Swaps in a minibinder against a Cytophagales shikimate kinase

The binder covers a patch near the C-terminus of shikimate kinase from Cytophagales, where a strand lies beside the last helix. The patch offers exposed backbone and hydrophobic side chains, with charged residues around them. The binder has 72 residues in three helices. All structures and binding effects here are computed estimates, and confirming them would take experiments.

Target sequence: MKNIILVGMMSSGKTTLGKKLARALNYQFVDLDKLIEKDQGMEISSIFAQRGEAYFREVESRILKETASQKGIVLASGGGTPCFFDNMEVIKAMGISIFLDVPAGDLARRIENHGKDDRPILSGTTSLVDTLQARITDRLPYYTQADFTLKGEIDVSHLLEVLTPLL

Starting binder: QQKEEEKKKESEKIDEAQKKIQKALAKIYLKRVKKKNPNITEEELKEAEKKFYKEAGKIHFNAEEILKKLKQ

Computed backbone of the complex, before any changes:
Amino acid sequence: MKNIILVGMMSSGKTTLGKKLARALNYQFVDLDKLIEKDQGMEISSIFAQRGEAYFREVESRILKETASQKGIVLASGGGTPCFFDNMEVIKAMGISIFLDVPAGDLARRIENHGKDDRPILSGTTSLVDTLQARITDRLPYYTQADFTLKGEIDVSHLLEVLTPLL
Amino acid sequence: QQKEEEKKKESEKIDEAQKKIQKALAKIYLKRVKKKNPNITEEELKEAEKKFYKEAGKIHFNAEEILKKLKQ
């Protein structure tokens, strides 16, 4: 039983796709950020505020590596997870990795709407799109190391047909 | 000029690698389809293959990593 690991920006749909894949495979869905919050007893934003990013990234890497020994899971990694330490090598070794490639404009819309409305991005959100694009650009060399890159909506049953030879 | 020609050659090489991987995955997929439905007709099998390639076209493959995992 090989694991599936989802990488990509926040709001790229890792949780939604990950839960669908886990249900279809009878796998456990695991959210790395939730594991970190459980380990630390506080929310991600509080970890950053109280301990700083360097501390967060060390915890993130440790929890990822502890998770890597599991089998039969679909793991949603954090948006920055692949970019630190040897984390992308750990991800590639734990199973089948999938990058959800969502354009910055679509990400911004999802963040502002919280998934309820598909309203256009207002002029006040241009700095959000620029910020997201800069992060994508910086992270892309790590994300593209994934086994697969998804560039659009795909039916989960058809995705499984492509993935099954590798499971 | 020359840089554009090099990009086109690299793109064509990537396209051929994608097709090679898709072909390998399709063979494995179709073998499983036949195993699950031994009475499948040739027409149904061709339709399954066509559907596989349509969905695989929405996915970009990391050729180096995929080939390593297919050897397992």

At the start, binder I59 and F61 rest on target F148 and V162, while the first helix reaches target P165 and the third reaches target D147. Each swap is made in the template, meaning the best binder so far.

Trial 1 is N62D. Binder N62, in the loop before the third helix, hydrogen bonds to the backbone of target T144 and Q145, and both packs and pairs backbones with D147. The swap is predicted to impair binding. No reliable pose emerges, perhaps because aspartate loses the amide's hydrogen bond donor and brings negative charge beside target D147.

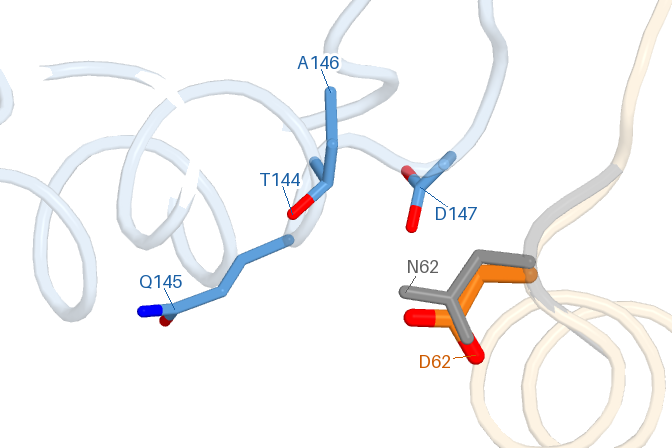
N62D, with the old side chain in gray, the new one in orange, and target T144, Q145, A146 and D147 in blue. These views use one predicted model apiece and draw its polar contacts as dashes; the description keeps to bonds found in a majority of the models.

Trial 2, K58Y, changes a loop lysine that only grazes target T149, L150, K151 and E153. Predicted affinity is lower. The model cannot place the variant with confidence; a bulky ring may fit this loop poorly, but the contacts do not establish that.

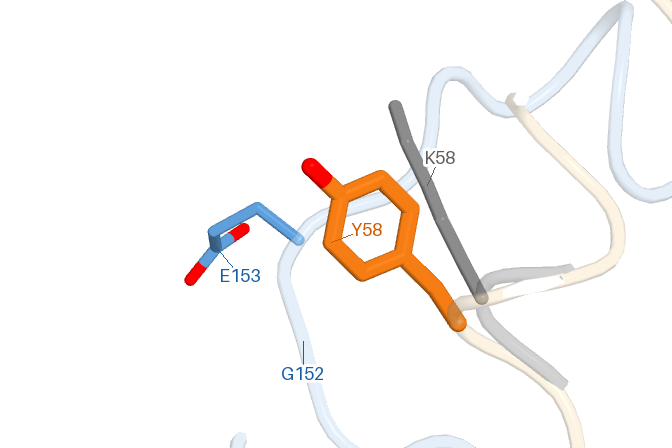
K58Y beside target G152 and E153.

Trial 3 makes H60T in the same loop, where histidine shares a backbone hydrogen bond with target T149. Predicted affinity is about the same, so the template stays. Threonine keeps the bond, which needs no particular side chain, and binder R32 gains a salt bridge to target E161.

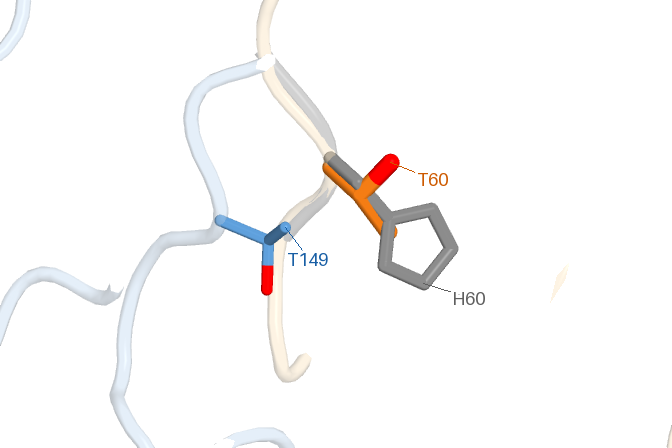
H60T with target T149.

Trial 4 is R32Y in the first helix. The arginine lies against target T164 and hydrogen bonds to its backbone. The variant is less likely to bind, by the model. Its pose is uncertain, and tyrosine plausibly lacks the flexible reach and charge that suit arginine here.

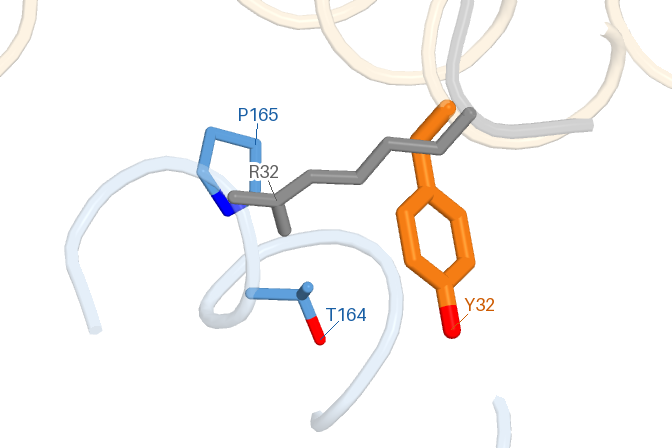
R32Y overlaid on the template's pose, with target T164 and P165.

Trial 5, N62F, again replaces the asparagine that bonds to the backbone of target T144, Q145 and D147. This is predicted to diminish binding. No dependable pose results, possibly because a phenyl ring offers no hydrogen bonds to this polar stretch.

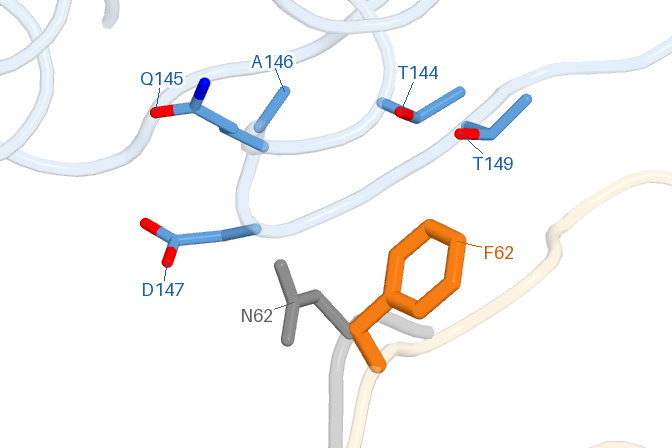
N62F with target T144 through D147 and T149.

Trial 6, I28V, shortens a first-helix residue resting on target P165. Predicted binding is essentially unchanged, and the swap is not kept. Valine still touches the proline, suggesting that the extra carbon matters little.

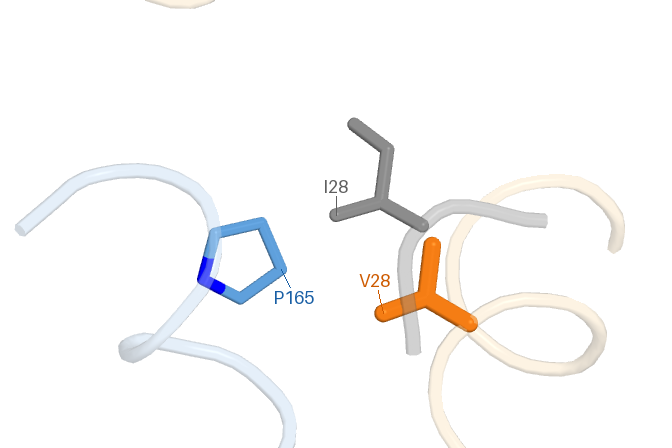
I28V beside target P165.

Trial 7 is F52K, at a second-helix ring that contacts target V162. Predicted affinity is lower. The model settles on no clear pose, and the likely cost is putting a charge against a hydrophobic side chain.

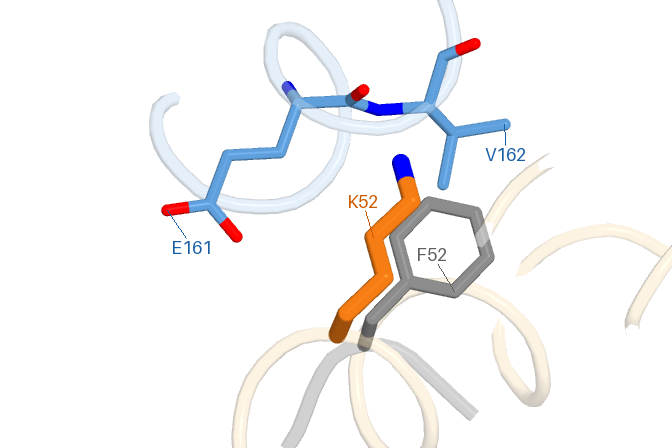
F52K superimposed on the template's pose, with target E161 and V162.

Trial 8, F52Y, adds a hydroxyl to that same ring on target V162. The variant is about as likely to bind, by the model, and phenylalanine stays. Tyrosine packs against target H158 instead, while binder L25 reaches target V162 and binder R32 pairs with target E161. An aromatic ring seems to suit this position.

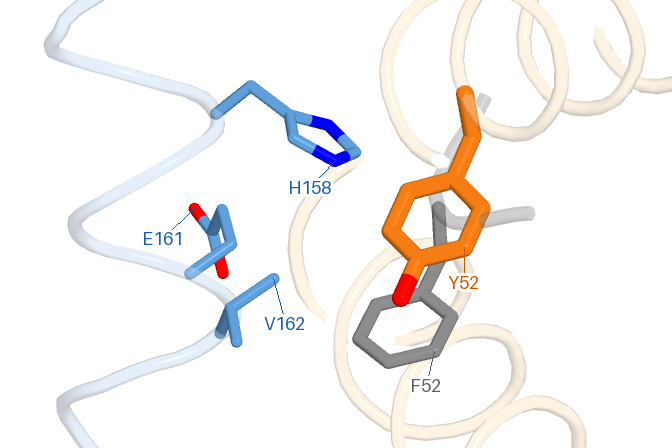
F52Y among target H158, E161 and V162.

Trial 9 makes Q72E at the binder's last residue, which hydrogen bonds to target K2. Predicted affinity hardly moves, and the template stands. Glutamate could in principle pair with the lysine, but its placement is too uncertain to tell.

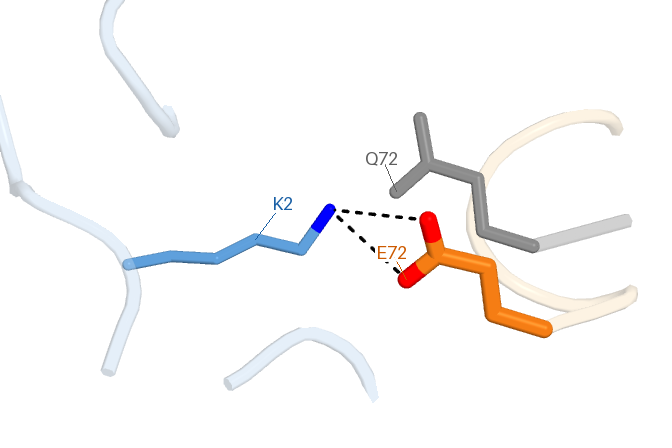
Q72E with target K2.

Trial 10 is Y29R, where the first helix leans on target E161. Predicted binding is about level, so tyrosine remains. Arginine contacts target H158 and E161, with a hydrogen bond to the first and a salt bridge to the second. Binder R32 also pairs with target E161, and binder K58 meets target K151. However, binder L25 and I28 leave target P165, and binder R32 stops packing against target T164. The gains and losses may cancel.

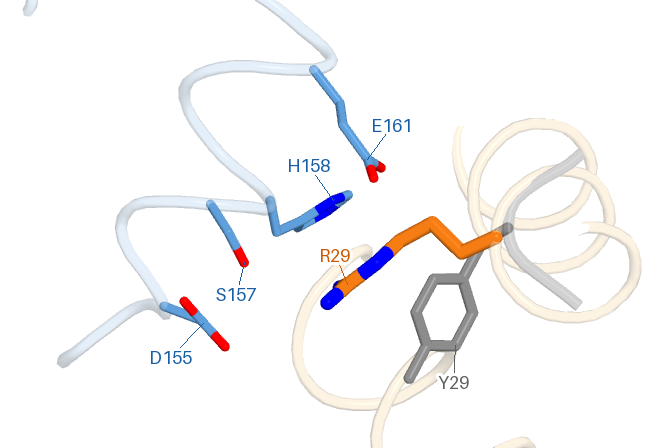
Y29R, with the old binder overlaid on the new pose, near target D155, S157, H158 and E161.

Trial 11, N62R, returns to the asparagine on target T144, Q145 and D147. Predicted affinity is similar, and the swap is not carried forward. Arginine keeps the bonds to target Q145 and D147 and packs along that stretch, but loses the T144 bond and approaches the like charge of target K92. Binder R32 gains bonds to target E161, and binder E55 touches target D155. Unlike aspartate and phenylalanine, arginine has side-chain donors, which may explain why it is tolerated.

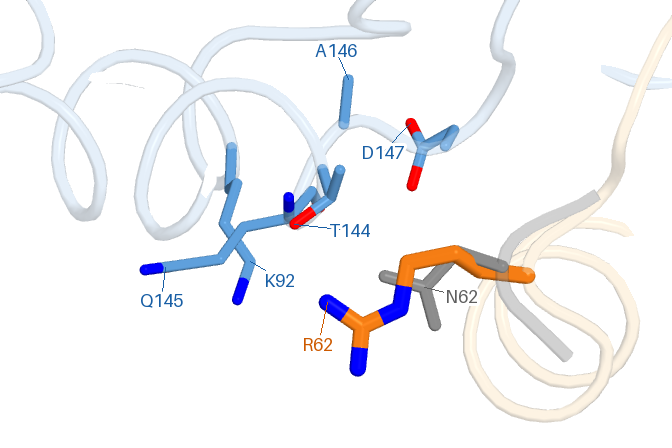
N62R with target K92 and T144 through D147.

Trial 12 is E55I, at a second-helix glutamate lying against target H158. It is predicted to improve binding, and the variant becomes the template. Isoleucine touches both H158 and V162 of the target, and binder R32 adds contact with target P165. The benefit could come from added packing, from removing a negative charge near target E161, or from both.

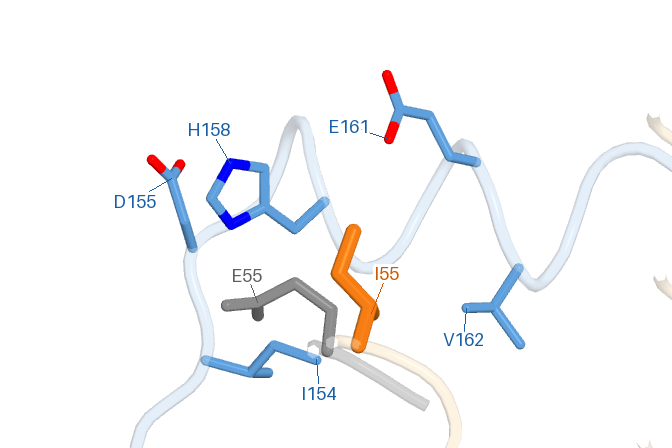
E55I among target I154, D155, H158, E161 and V162.

Trial 13 makes E65Y in the third helix. The glutamate forms a salt bridge with target K92, though it also sits near the acidic target D147. The swap is predicted to diminish binding. Tyrosine rests on target D147 without the bridge, and binder K58 gains a backbone bond to target K151. Binder L25 and R32 lose target P165, and R32 loses its bond to target T164. These losses probably outweigh any relief of repulsion.

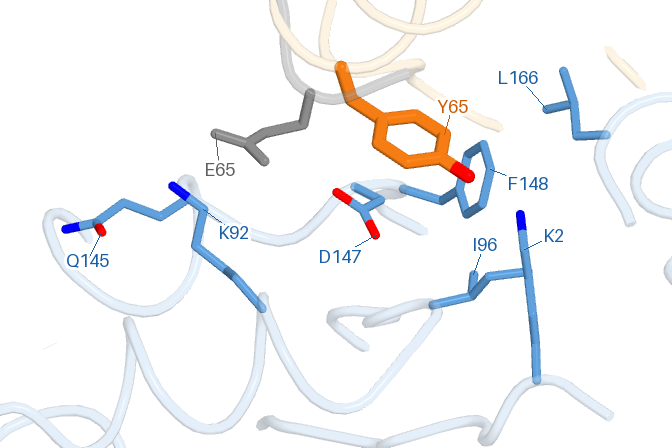
E65Y with nearby target residues including K92, D147 and F148.

Trial 14, I55N, replaces the new isoleucine on target H158 and V162. Predicted affinity is higher, and N55 enters the template. Asparagine stays against target H158 and hydrogen bonds to it and to E161. Both neutral residues outperform glutamate, which suggests that shedding the charge helps and that the amide's hydrogen bonds add more.

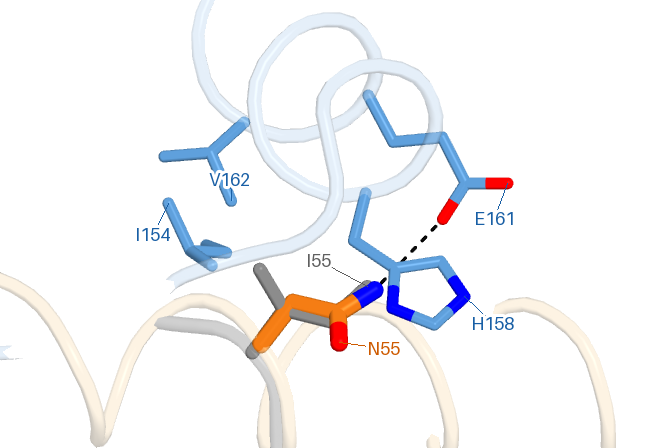
I55N with target I154, H158, E161 and V162.

Trial 15 is A56M, at a second-helix alanine in only faint contact with target V162. The variant is far less likely to bind, by the model. No trustworthy pose is found, perhaps because there is too little room for methionine.

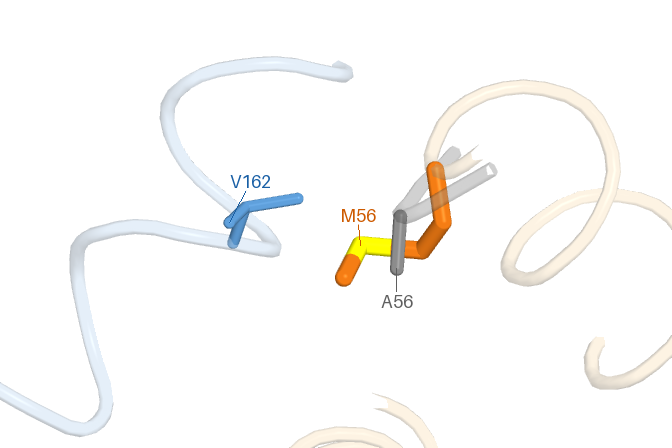
A56M beside target V162.

Trial 16 repeats N62D on the current template, where the asparagine bonds to the backbone of target T144, Q145, A146 and D147. Predicted affinity is far lower. The pose is again unresolved, consistent with a carboxylate being a poor partner for backbone carbonyls and a neighboring acid.

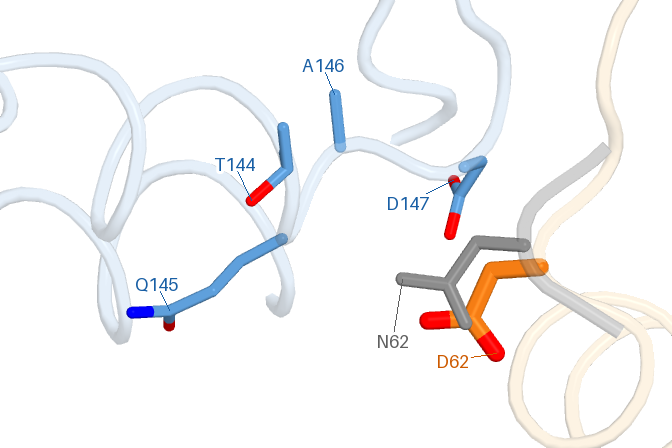
N62D with target T144, Q145, A146 and D147.

Trial 17, K69E, reverses a charge in the third helix. The lysine hydrogen bonds to the backbone of target K92 and G95 and lies against D147 in a salt bridge. The swap is predicted to impair binding severely. The model gives no firm placement; glutamate cannot donate those bonds and would probably repel target D147.

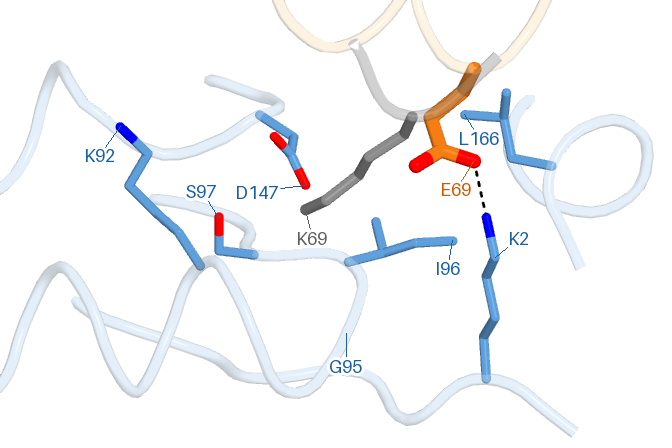
K69E with target residues including K92, G95 and D147.

Trial 18 is H60D, at the loop residue that pairs backbones with target T149. Predicted binding is little changed, and histidine stays. Aspartate preserves the bond, as threonine does, so the main chain appears to do the work here.

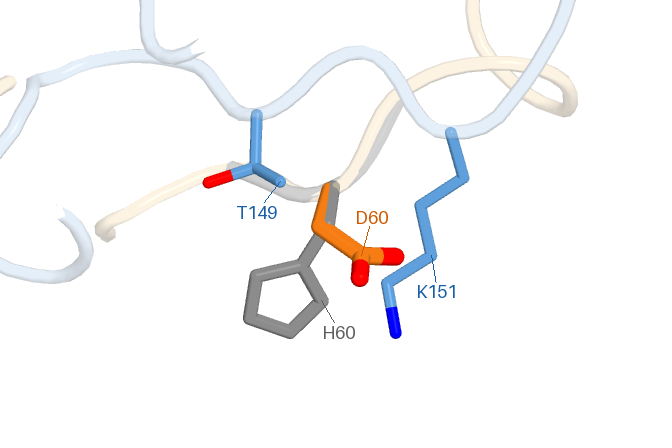
H60D with target T149 and K151.

Trial 19, K58G, removes a loop side chain that in this template lies on target I154. It is predicted to boost binding and is kept. Glycine only brushes target T149, L150 and K151, while binder L25 gains contact with target F148. The local contacts do not explain the gain. Glycine may let the loop settle more easily, which would also fit the poorer result with tyrosine.

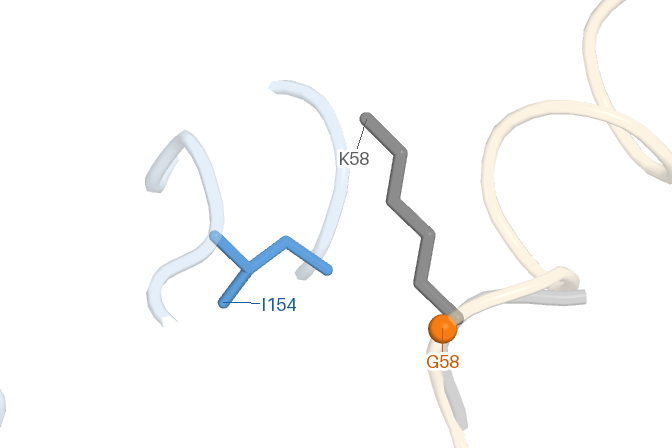
K58G beside target I154.

The best design carries E55N+K58G relative to the start. Its predicted affinity is far higher, and its interface is modelled with confidence.

Final binder: QQKEEEKKKESEKIDEAQKKIQKALAKIYLKRVKKKNPNITEEELKEAEKKFYKNAGGIHFNAEEILKKLKQ

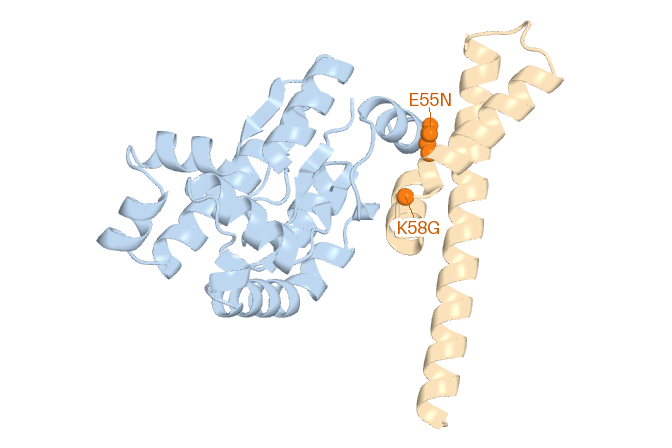
The final complex, with the target in pale blue, the binder in pale orange, and side chains that differ from the start as orange spheres.

Against this target, the predictions favor a hydrophobic center with polar anchors around it. Binder I59 and F61 cover target F148 and V162, supported by binder L25, I66 and L70, although no swap tests these five. An aromatic residue suits binder position 52, and either isoleucine or valine serves at 28. The favored binder anchors are a hydrogen bond donor at 62 for the target backbone around Q145, lysine at 69 for target D147, glutamate at 65 for target K92, and arginine at 32 for target T164. Binder position 55 does best with a neutral amide facing target H158 and E161, and 58 with glycine, while 60 bonds through its backbone and tolerates change. The predictions disfavor acids at binder positions 55, 62 and 69, lysine at 52, phenylalanine at 62, tyrosine at 32 or 65, and added bulk at 56 or 58.